Fitting a nanobody to an acidic face of GlnK2

An acidic surface poses a chemical problem: its carboxylates are well served by water, and a binder that covers them must replace that water with suitable partners. The site here is a largely helical patch of aspartates, glutamates and alanines on nitrogen regulatory protein GlnK2 from Halobacteria.

Target sequence: MSDADLPNDGGIKLVMAIIRPDKLADVKTALAEVGAPSLTVTNVSGRGSQPAKKSQWRGEEYTVDLHQKVKVECVVADTPAEDVADAIADAAHTGEKGDGKIFILPVENAIQVRTGKTGRDAV

Starting nanobody: QVKLEESGGGLVQAGGSLRLSCAASGSTFPFSIMGWFRQAPGKEREFVADIRRYLGRTYYADSVKGRFTIYRDNYKNTVYLQMNSLKPEDTAVYYCNAKRSLYSPQYWGQGTQVTVSS

A model of the two together, with the target as the first chain:
């Protein structure tokens, strides 16, 4: 069996998504449905094309240009990374600026700490 | 109200080609999954191919791999099935299928007849 016959061409992928915080629940559901329920979540702040917020303090105007987002990371071997990315995009979509972005990155190797398994078997 | 309208069916000789189209209306956003099923007389409806919205990952039934190509135009909310090297066993009514998400109800077109003569 060649690597081309395996999901992700026999490799490991990281699907990294920056999404709106209020879409996390929908994304978690979508990940379970696509067969890739494992995820890591990090609270982050970012700046993109989303308009800067204007705020006031004691009558002074100031600009808030970092926005709270959630980073979701999924490492996959047996589930096609593109199916995972599409599922997250569907679940996180609103159509407005600030919906975020999804990246698929190669993962060179993996180690399961408990067992010492490496590569695809560690995922 | 969502409607799926197929076109492009017809009669073709074995070894010929046809392209099916399915335009979706009544939705302001492209469906997550669009695809095709077919049903020959006296048989169960069977999966042919589908395609994902964003990255365009495709899936094919084994019986059509290498001969059929599915693709979509999200601006037109339209999915296409290019059918090459047609065989008499491809004769069936072909139904367009669409879902808004993995768990949403499926939408079906009325079907278009494809007949492949030997």
């Amino acid at each position: 069996m060649s690597d081309a016959d395996l999901p992700n061409d026999g490799g490991i992928k990281l699907v990294m998504a920056i999404i709106r915080p209020d879409k996390l629940a929908d994304v978690k559901t979508a990940l379970a449905e696509v067969g890739a329920p494992s995820l890591t979540v990090t609270n982050v702040s970012g700046r993109g094309s989303q308009p800067a917020k204007k705020s006031q303090w004691r009558g002074e105007e100031y600009t808030v240009d970092l926005h709270q987002k959630v980073k979701v990371e999924c490492v996959v071997a047996d589930t096609p990374a593109e199916d995972v990315a599409d599922a997250i995009a569907d679940a996180a979509h609103t159509g407005e600026k600030g919906d975020g972005k999804i990246f698929i990155l190669p993962v060179e190797n993996a180690i399961q700490v408990r067992t010492g398994k490496t590569g695809r078997d560690a995922v | 109200q969502v409607k799926l309208e197929e076109s492009g069916g017809g009669l073709v000789q074995a070894g010929g080609s046809l392209r099916l189209s399915c335009a979706a209306s009544g939705s302001t956003f492209p469906f997550s999954i669009m695809g095709w099923f077919r049903q020959a007389p006296g048989k169960e409806r069977e999966f042919v191919a589908d395609i994902r919205r964003y990255l365009g990952r495709t899936y094919y039934a084994d019986s059509v791999k290498g001969r059929f190509t599915i693709y979509r135009d999200n601006y037109k909310n339209t999915v296409y099935l290019q059918m090459n090297s047609l065989k008499p066993e491809d004769t069936a009514v072909y139904y367009c299928n669409a879902k808004r998400s993995l768990y949403s109800p499926q939408y079906w077109g009325q079907g278009t007849q494809v007949t492949v003569s030997s």

Numbering runs sequentially along each chain, without an antibody scheme. All structures are computed, and the binding outcomes are judged from those models rather than measured. Replacements are always in the binder, and the starting nanobody is the first running best.

Does Ser32→Ile + Arg57→Lys + Lys99→Arg gain or lose affinity compared with the running best? In CDR1, Ser32 hydrogen-bonds to target Asp90. In CDR2, Arg57 rests on target Pro80 and forms a salt bridge with Asp83. Lys99, in CDR3, has no stable contact.

Prediction: It loses affinity. The design cannot be placed reliably, so its contacts are unknown. Isoleucine lacks serine's hydroxyl and lysine lacks arginine's broad guanidinium group, so either could weaken an aspartate pairing.

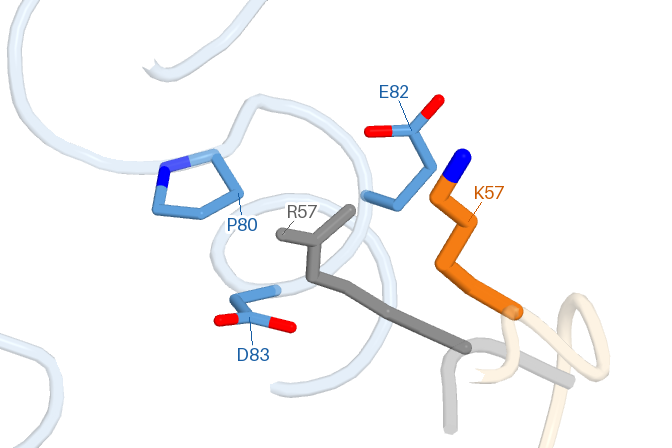
Arg57→Lys near target Pro80, Glu82 and Asp83, with the old side chain gray, the new one orange and target residues blue. Throughout, dashed lines are the polar contacts of just the one model drawn; the description keeps to bonds found in a majority of the models.

Would you keep or drop Phe29→Ser + Tyr54→Val? Phe29, in CDR1, lies against target His93. Tyr54, in CDR2, covers target Asp86, Ala89 and Asp90 and has a backbone hydrogen bond to Asp86.

Prediction: Drop it; modelled binding suffers. No dependable binding arrangement emerges. Removing both rings may leave too little surface against the helix.

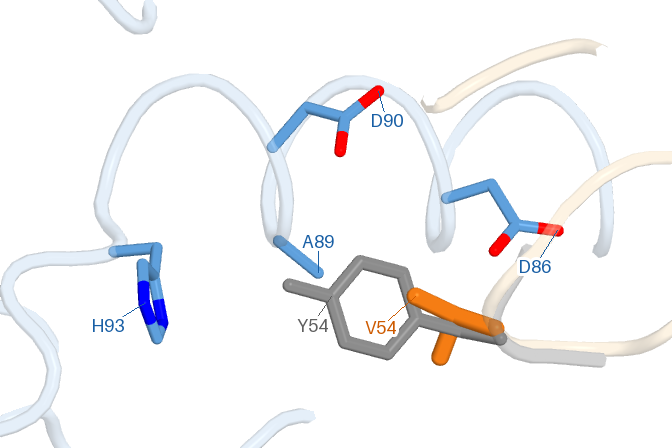
Tyr54→Val, overlaid on the earlier pose, near target Asp86, Ala89, Asp90 and His93.

Can Tyr54→Lys + Arg57→His out-bind the running best? Tyr54 lies along the target helix, and Arg57 pairs with target Asp83.

Prediction: No, it falls short, and its placement is uncertain. Lysine adds charge but probably cannot replace a ring's packing, while histidine is shorter than arginine and mostly neutral.

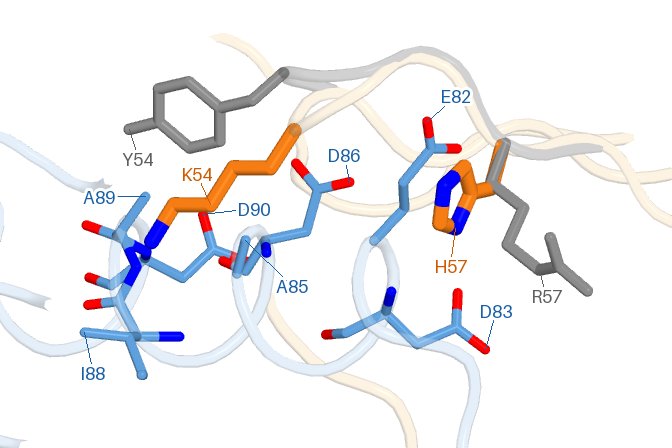
Tyr54→Lys + Arg57→His, overlaid on the earlier pose, near target Glu82, Asp83, Asp86 and Asp90.

How does Arg52→Lys + Tyr103→Trp affect the binder? Arg52, in CDR2, forms a salt bridge with target Asp83; Tyr103, in CDR3, leans on target Glu33.

Prediction: It probably underperforms the running best by a wide margin. Again the model finds no convincing fit. Charge alone may not replace arginine's geometry, or tryptophan may be too bulky.

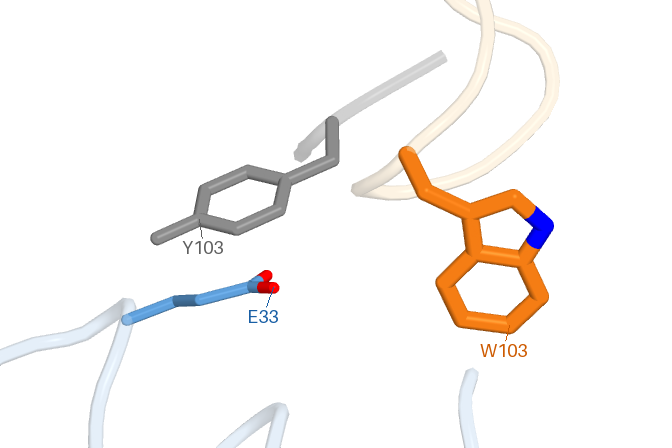
Tyr103→Trp, overlaid on the earlier pose, beside target Glu33.

Is Tyr54→Trp + Ser101→Arg harmful or helpful to the complex? Tyr54 covers target Asp86, Ala89 and Asp90, while Ser101, in CDR3, makes no lasting contact.

Prediction: Helpful; this becomes the running best. Trp54 keeps the backbone bond to target Asp86, packs against Asp86, Ala89 and His93, and hydrogen-bonds to Asp90. A broad ring with an NH donor plausibly suits this mixed surface. Arg101 finds no steady partner, though its charge could also contribute.

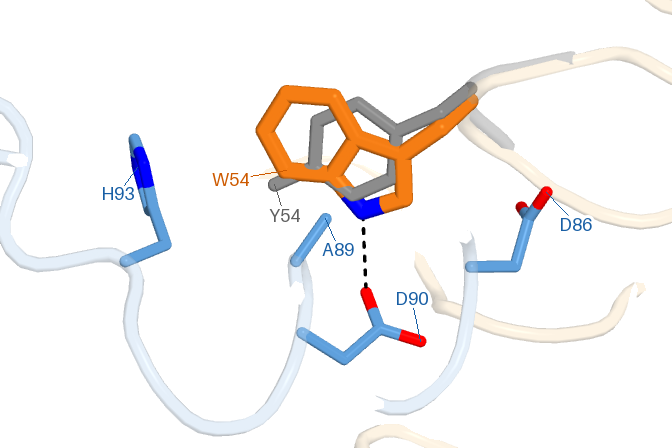
Tyr54→Trp among target Asp86, Ala89, Asp90 and His93.

If we introduce Ser32→Met + Arg57→Val, should the binder improve? Ser32 bonds to target Asp90; Arg57 touches target Pro80 and Glu82 and pairs with Asp83.

Prediction: No, expect a decline. Met32 packs against target Ala87 and Asp90, and Val57 against Glu82. Both trade polar bonds for nonpolar contact, probably a poor exchange beside carboxylates.

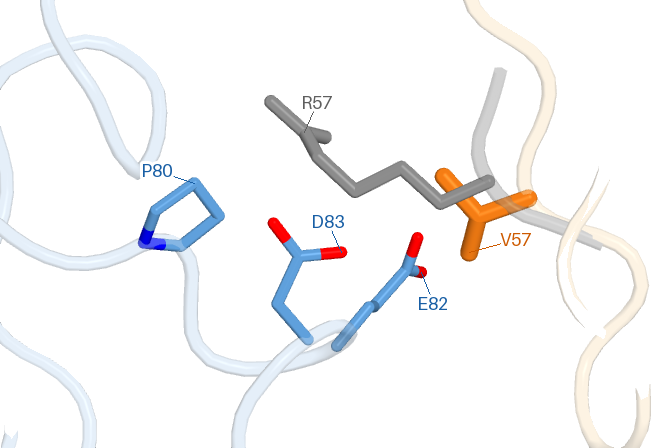
Arg57→Val near target Pro80, Glu82 and Asp83.

Does Ser32→Tyr + Arg57→Val gain or lose affinity? The original side chains engage target Asp90 and Asp83, respectively.

Prediction: It loses affinity. Tyr32 covers target Asp86 and Asp90, but its hydrogen bond goes to Asp86. Val57 again touches only Glu82, and binder Phe29 and Tyr59 lose packing. The new bond apparently cannot offset these losses and the missing salt bridge.

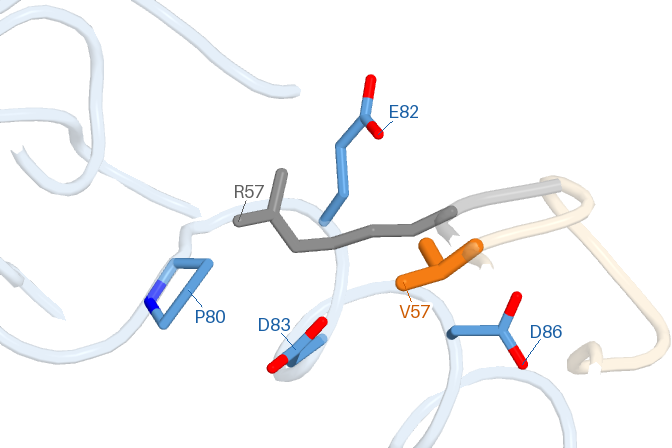
Arg57→Val beside target Pro80, Glu82, Asp83 and Asp86.

Would you keep or drop Arg53→Gln + Tyr103→Ile? Arg53, in CDR2, has a salt bridge to target Asp90 and a backbone bond to Asp86. Tyr103 rests on target Glu33.

Prediction: Drop it; modelled binding suffers. Ile103 still meets Glu33, but Gln53 only grazes the aspartates, and binder Trp54 loses its hydrogen bond to Asp90. Leaving that carboxylate short of partners is a likely cost.

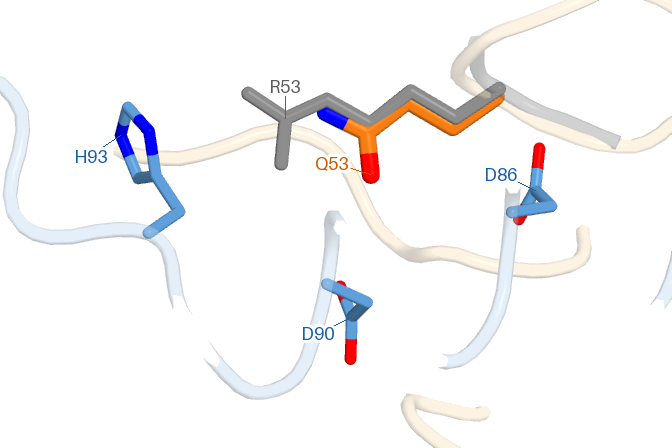
Arg53→Gln near target Asp86, Asp90 and His93.

Can Phe29→Met + Arg101→Lys out-bind the running best? Phe29 lies against target His93, and Arg101 has no steady partner.

Prediction: No, it roughly ties, and the running best stays. Met29 only brushes His93, Lys101 remains unpaired, and binder Arg53 loses its backbone bond. The ring at 29 seems dispensable.

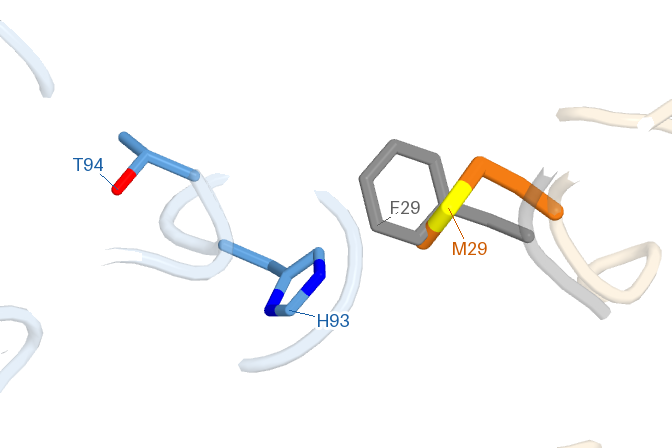
Phe29→Met near target His93 and Thr94.

How does Arg53→Trp + Tyr103→Ser affect the binder? Arg53 engages target Asp86 and Asp90, and Tyr103 contacts Glu33.

Prediction: It probably underperforms the running best. Trp53 scarcely reaches Asp86, and Ser103 disengages. Binder Arg52, Trp54 and Leu55 lose polar bonds, which seems to outweigh new ones from Arg57 to target Glu82 and Arg101 to Asp90.

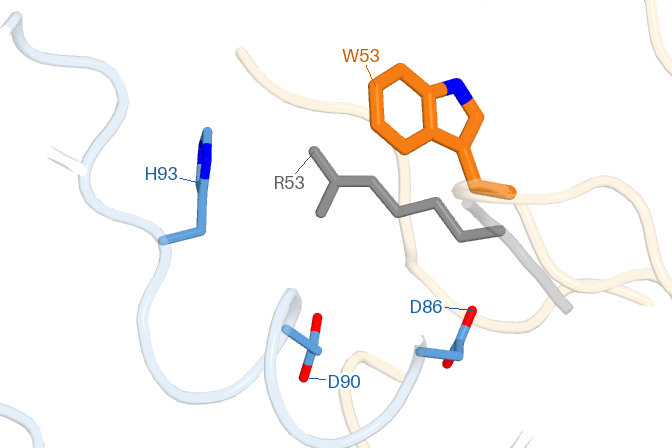
Arg53→Trp near target Asp86, Asp90 and His93.

Is Phe29→Glu + Thr58→Ala + Leu102→Val harmful or helpful? Phe29 packs against target His93, Thr58 in CDR2 has no stable contact, and Leu102 in CDR3 grazes target Glu33.

Prediction: Helpful; all three carry forward in the new running best. Glu29 only skims His93, Ala58 has no steady partner, and Val102 still grazes Glu33. These contacts do not explain the gain.

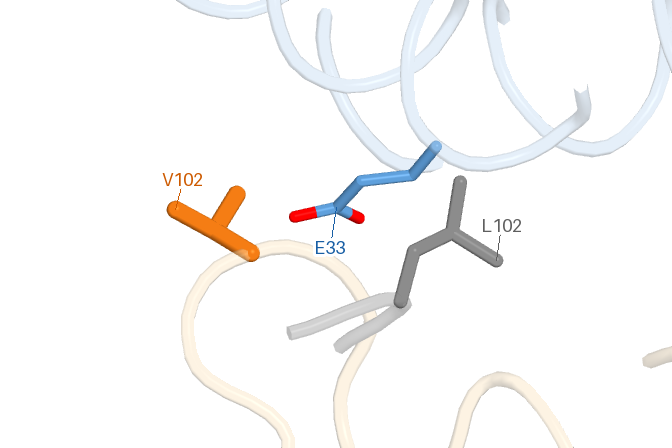
Leu102→Val beside target Glu33, with the old binder overlaid on the new pose.

If we introduce Leu55→Thr + Tyr59→Thr, both in CDR2, should the binder improve? Leu55 rests on target Glu82 and bonds through the backbone to Asp86. Tyr59 packs against and hydrogen-bonds to target Asp83.

Prediction: No, expect a decline. Thr55 keeps those contacts and adds a bond to Asp86, but Thr59 appears too short to reach Asp83. Binder Arg53 also loses its salt bridge, and the losses seem to dominate.

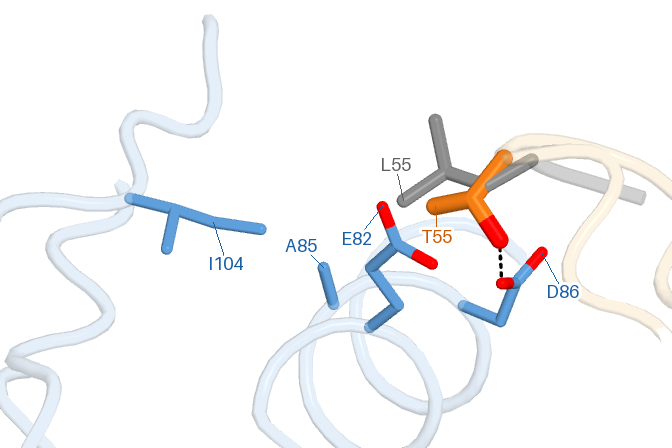
Leu55→Thr near target Glu82, Ala85, Asp86 and Ile104.

Does Ser104→Pro + Pro105→Glu gain or lose affinity? Neither of these CDR3 residues is in steady contact with the target.

Prediction: It gains affinity and becomes the running best. The new residues make no stable contact either, yet binder Arg101 now forms salt bridges with target Asp86 and Asp90, while Arg53 releases Asp90. Moving the proline may reshape the loop and present Arg101 to the helix.

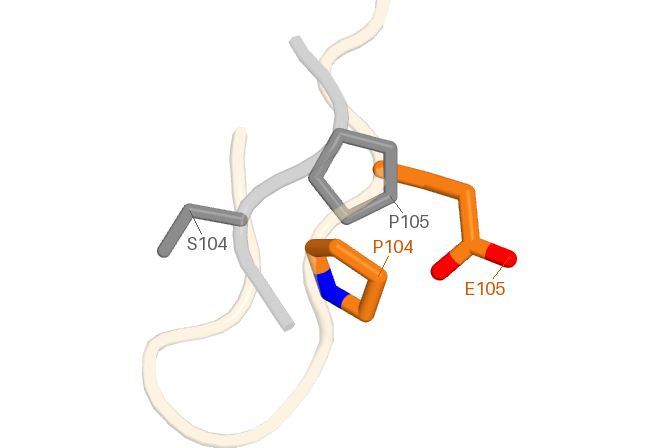
Ser104→Pro + Pro105→Glu, with no target residue close enough to draw.

Would you keep or drop Ser32→Met + Arg57→Lys + Arg101→Gly? Ser32 bonds to target Asp90, Arg57 pairs with Asp83, and Arg101 bridges Asp86 and Asp90 while touching Ala87.

Prediction: Drop it; modelled binding suffers. Met32 packs against Ala87 and Asp90, Lys57 only against Glu82, and Gly101 disengages. Binder Arg53 regains Asp90, apparently too little to repay the lost polar bonds.

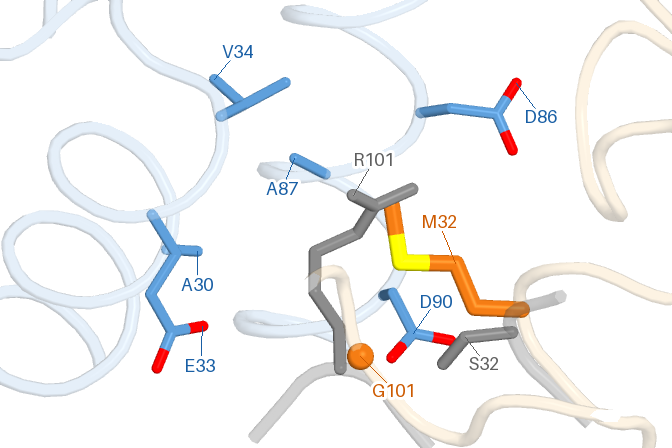
Arg101→Gly and Ser32→Met near target Glu33, Asp86, Ala87 and Asp90.

Can Ser32→His + Arg57→Lys out-bind the running best? Ser32 bonds to target Asp90, and Arg57 contacts Pro80 and Asp83.

Prediction: No, it falls far short. His32 bonds to target Asp86 and presses on Ala87 and Asp90, while binder Arg101 loses its bridge to Asp86, suggesting competition for space. Lys57, despite its charge, again misses Asp83.

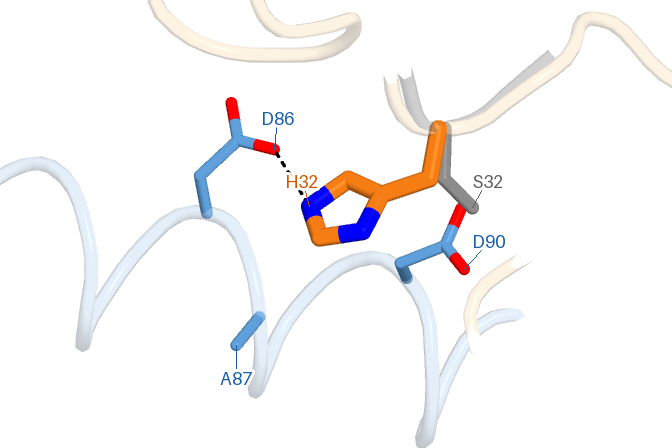
Ser32→His near target Asp86, Ala87 and Asp90.

How does Arg101→Ser + Val102→Leu affect the binder? Arg101 bridges target Asp86 and Asp90, while Val102 now brushes target Asp26 and Ala91.

Prediction: It probably matches the running best, which stays. Ser101 hydrogen-bonds to target Glu33. Leu102 packs against Asp26, Thr29 and Ala30 and forms a backbone bond to Glu33, and binder Arg53 regains Asp90. Together these plausibly compensate for the missing arginine.

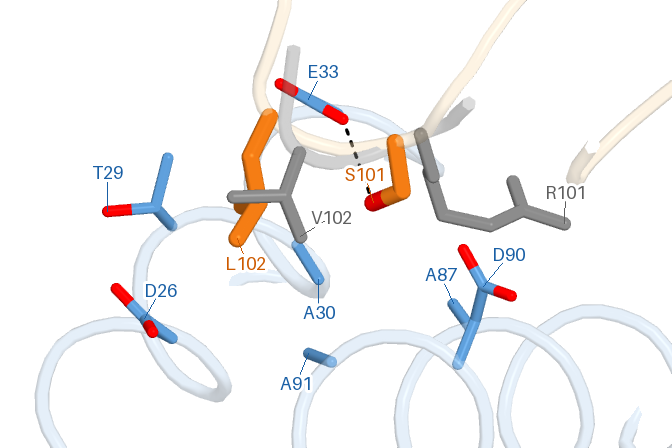
Arg101→Ser + Val102→Leu near target Asp26, Thr29, Ala30, Glu33 and Asp90.

Is Ser32→Tyr + Arg101→Lys harmful or helpful? Both original residues engage target Asp90, and Arg101 also pairs with Asp86.

Prediction: Very harmful. Tyr32 covers Asp86, Ala87 and Asp90 without a hydrogen bond, and Lys101 turns to target Ala30 and forms a salt bridge with Glu33. The ring may block access to the aspartates, and binder Arg53's return to Asp90 does not rescue the design.

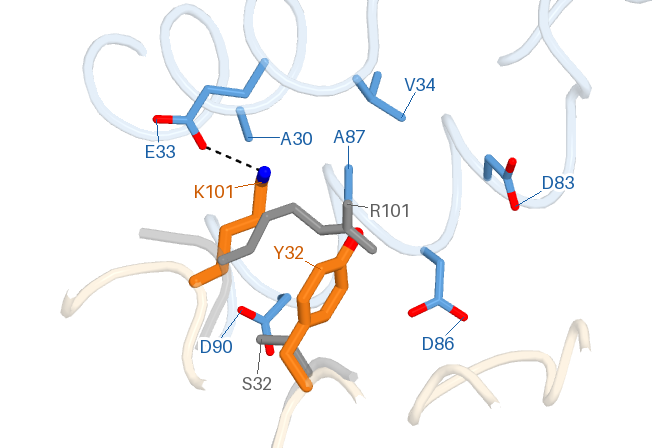
Arg101→Lys + Ser32→Tyr near target Ala30, Glu33, Asp86, Ala87 and Asp90.

If we introduce Tyr59→Trp + Arg101→Val, should the binder improve? Tyr59 hydrogen-bonds to target Asp83, and Arg101 bridges Asp86 and Asp90.

Prediction: No, expect a steep decline. Trp59 rests on target Pro80, and Val101 on Ala30 and Asp90. Although binder Arg53 regains Asp90, exchanging polar bonds for packing at both ends of the aspartate row probably costs too much.

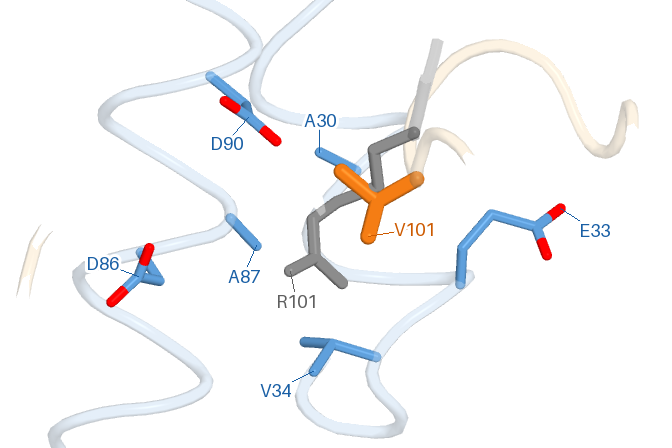
Arg101→Val near target Ala30, Glu33, Asp86 and Asp90.

The overall best design carries Phe29→Glu + Tyr54→Trp + Thr58→Ala + Ser101→Arg + Leu102→Val + Ser104→Pro + Pro105→Glu. It is predicted to bind far better than the start, with moderate confidence in the modelled interface.

Final nanobody: QVKLEESGGGLVQAGGSLRLSCAASGSTEPFSIMGWFRQAPGKEREFVADIRRWLGRAYYADSVKGRFTIYRDNYKNTVYLQMNSLKPEDTAVYYCNAKRRVYPEQYWGQGTQVTVSS

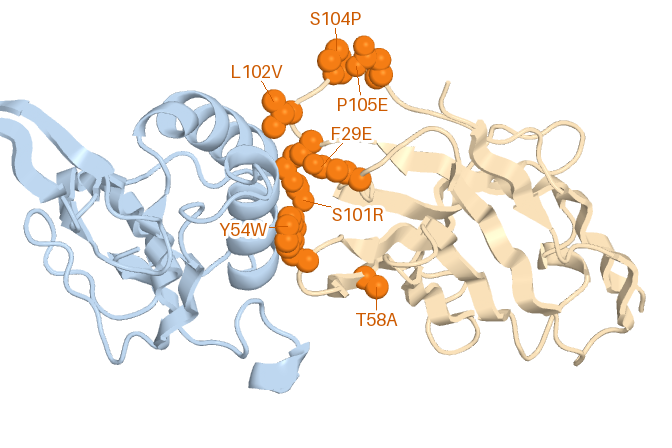
The whole final complex, with the target pale blue, the binder pale orange and side chains that differ from the start as orange spheres.

What does this target want? The predictions favor well-placed cations and hydrogen-bond donors along its Asp83, Asp86 and Asp90. On the binder, Arg52, Arg57 and Tyr59 surround Asp83. Trp54 spreads over Asp86, Ala89 and His93 and bonds to Asp90, while Leu55 rests on Glu82; both add backbone bonds to Asp86. A small hydroxyl at 32 serves Asp90. Arg101 bridges Asp86 and Asp90 when its loop allows, although Ser101 with Leu102 does about as well.

The predictions disfavor larger residues at 32, loss of the ring at 54, substitutes for Tyr59, and replacement of the arginines at 52, 53 or 57, even by lysine where it is tried. Because replacements always come in groups, these preferences are inferences from combinations rather than isolated effects.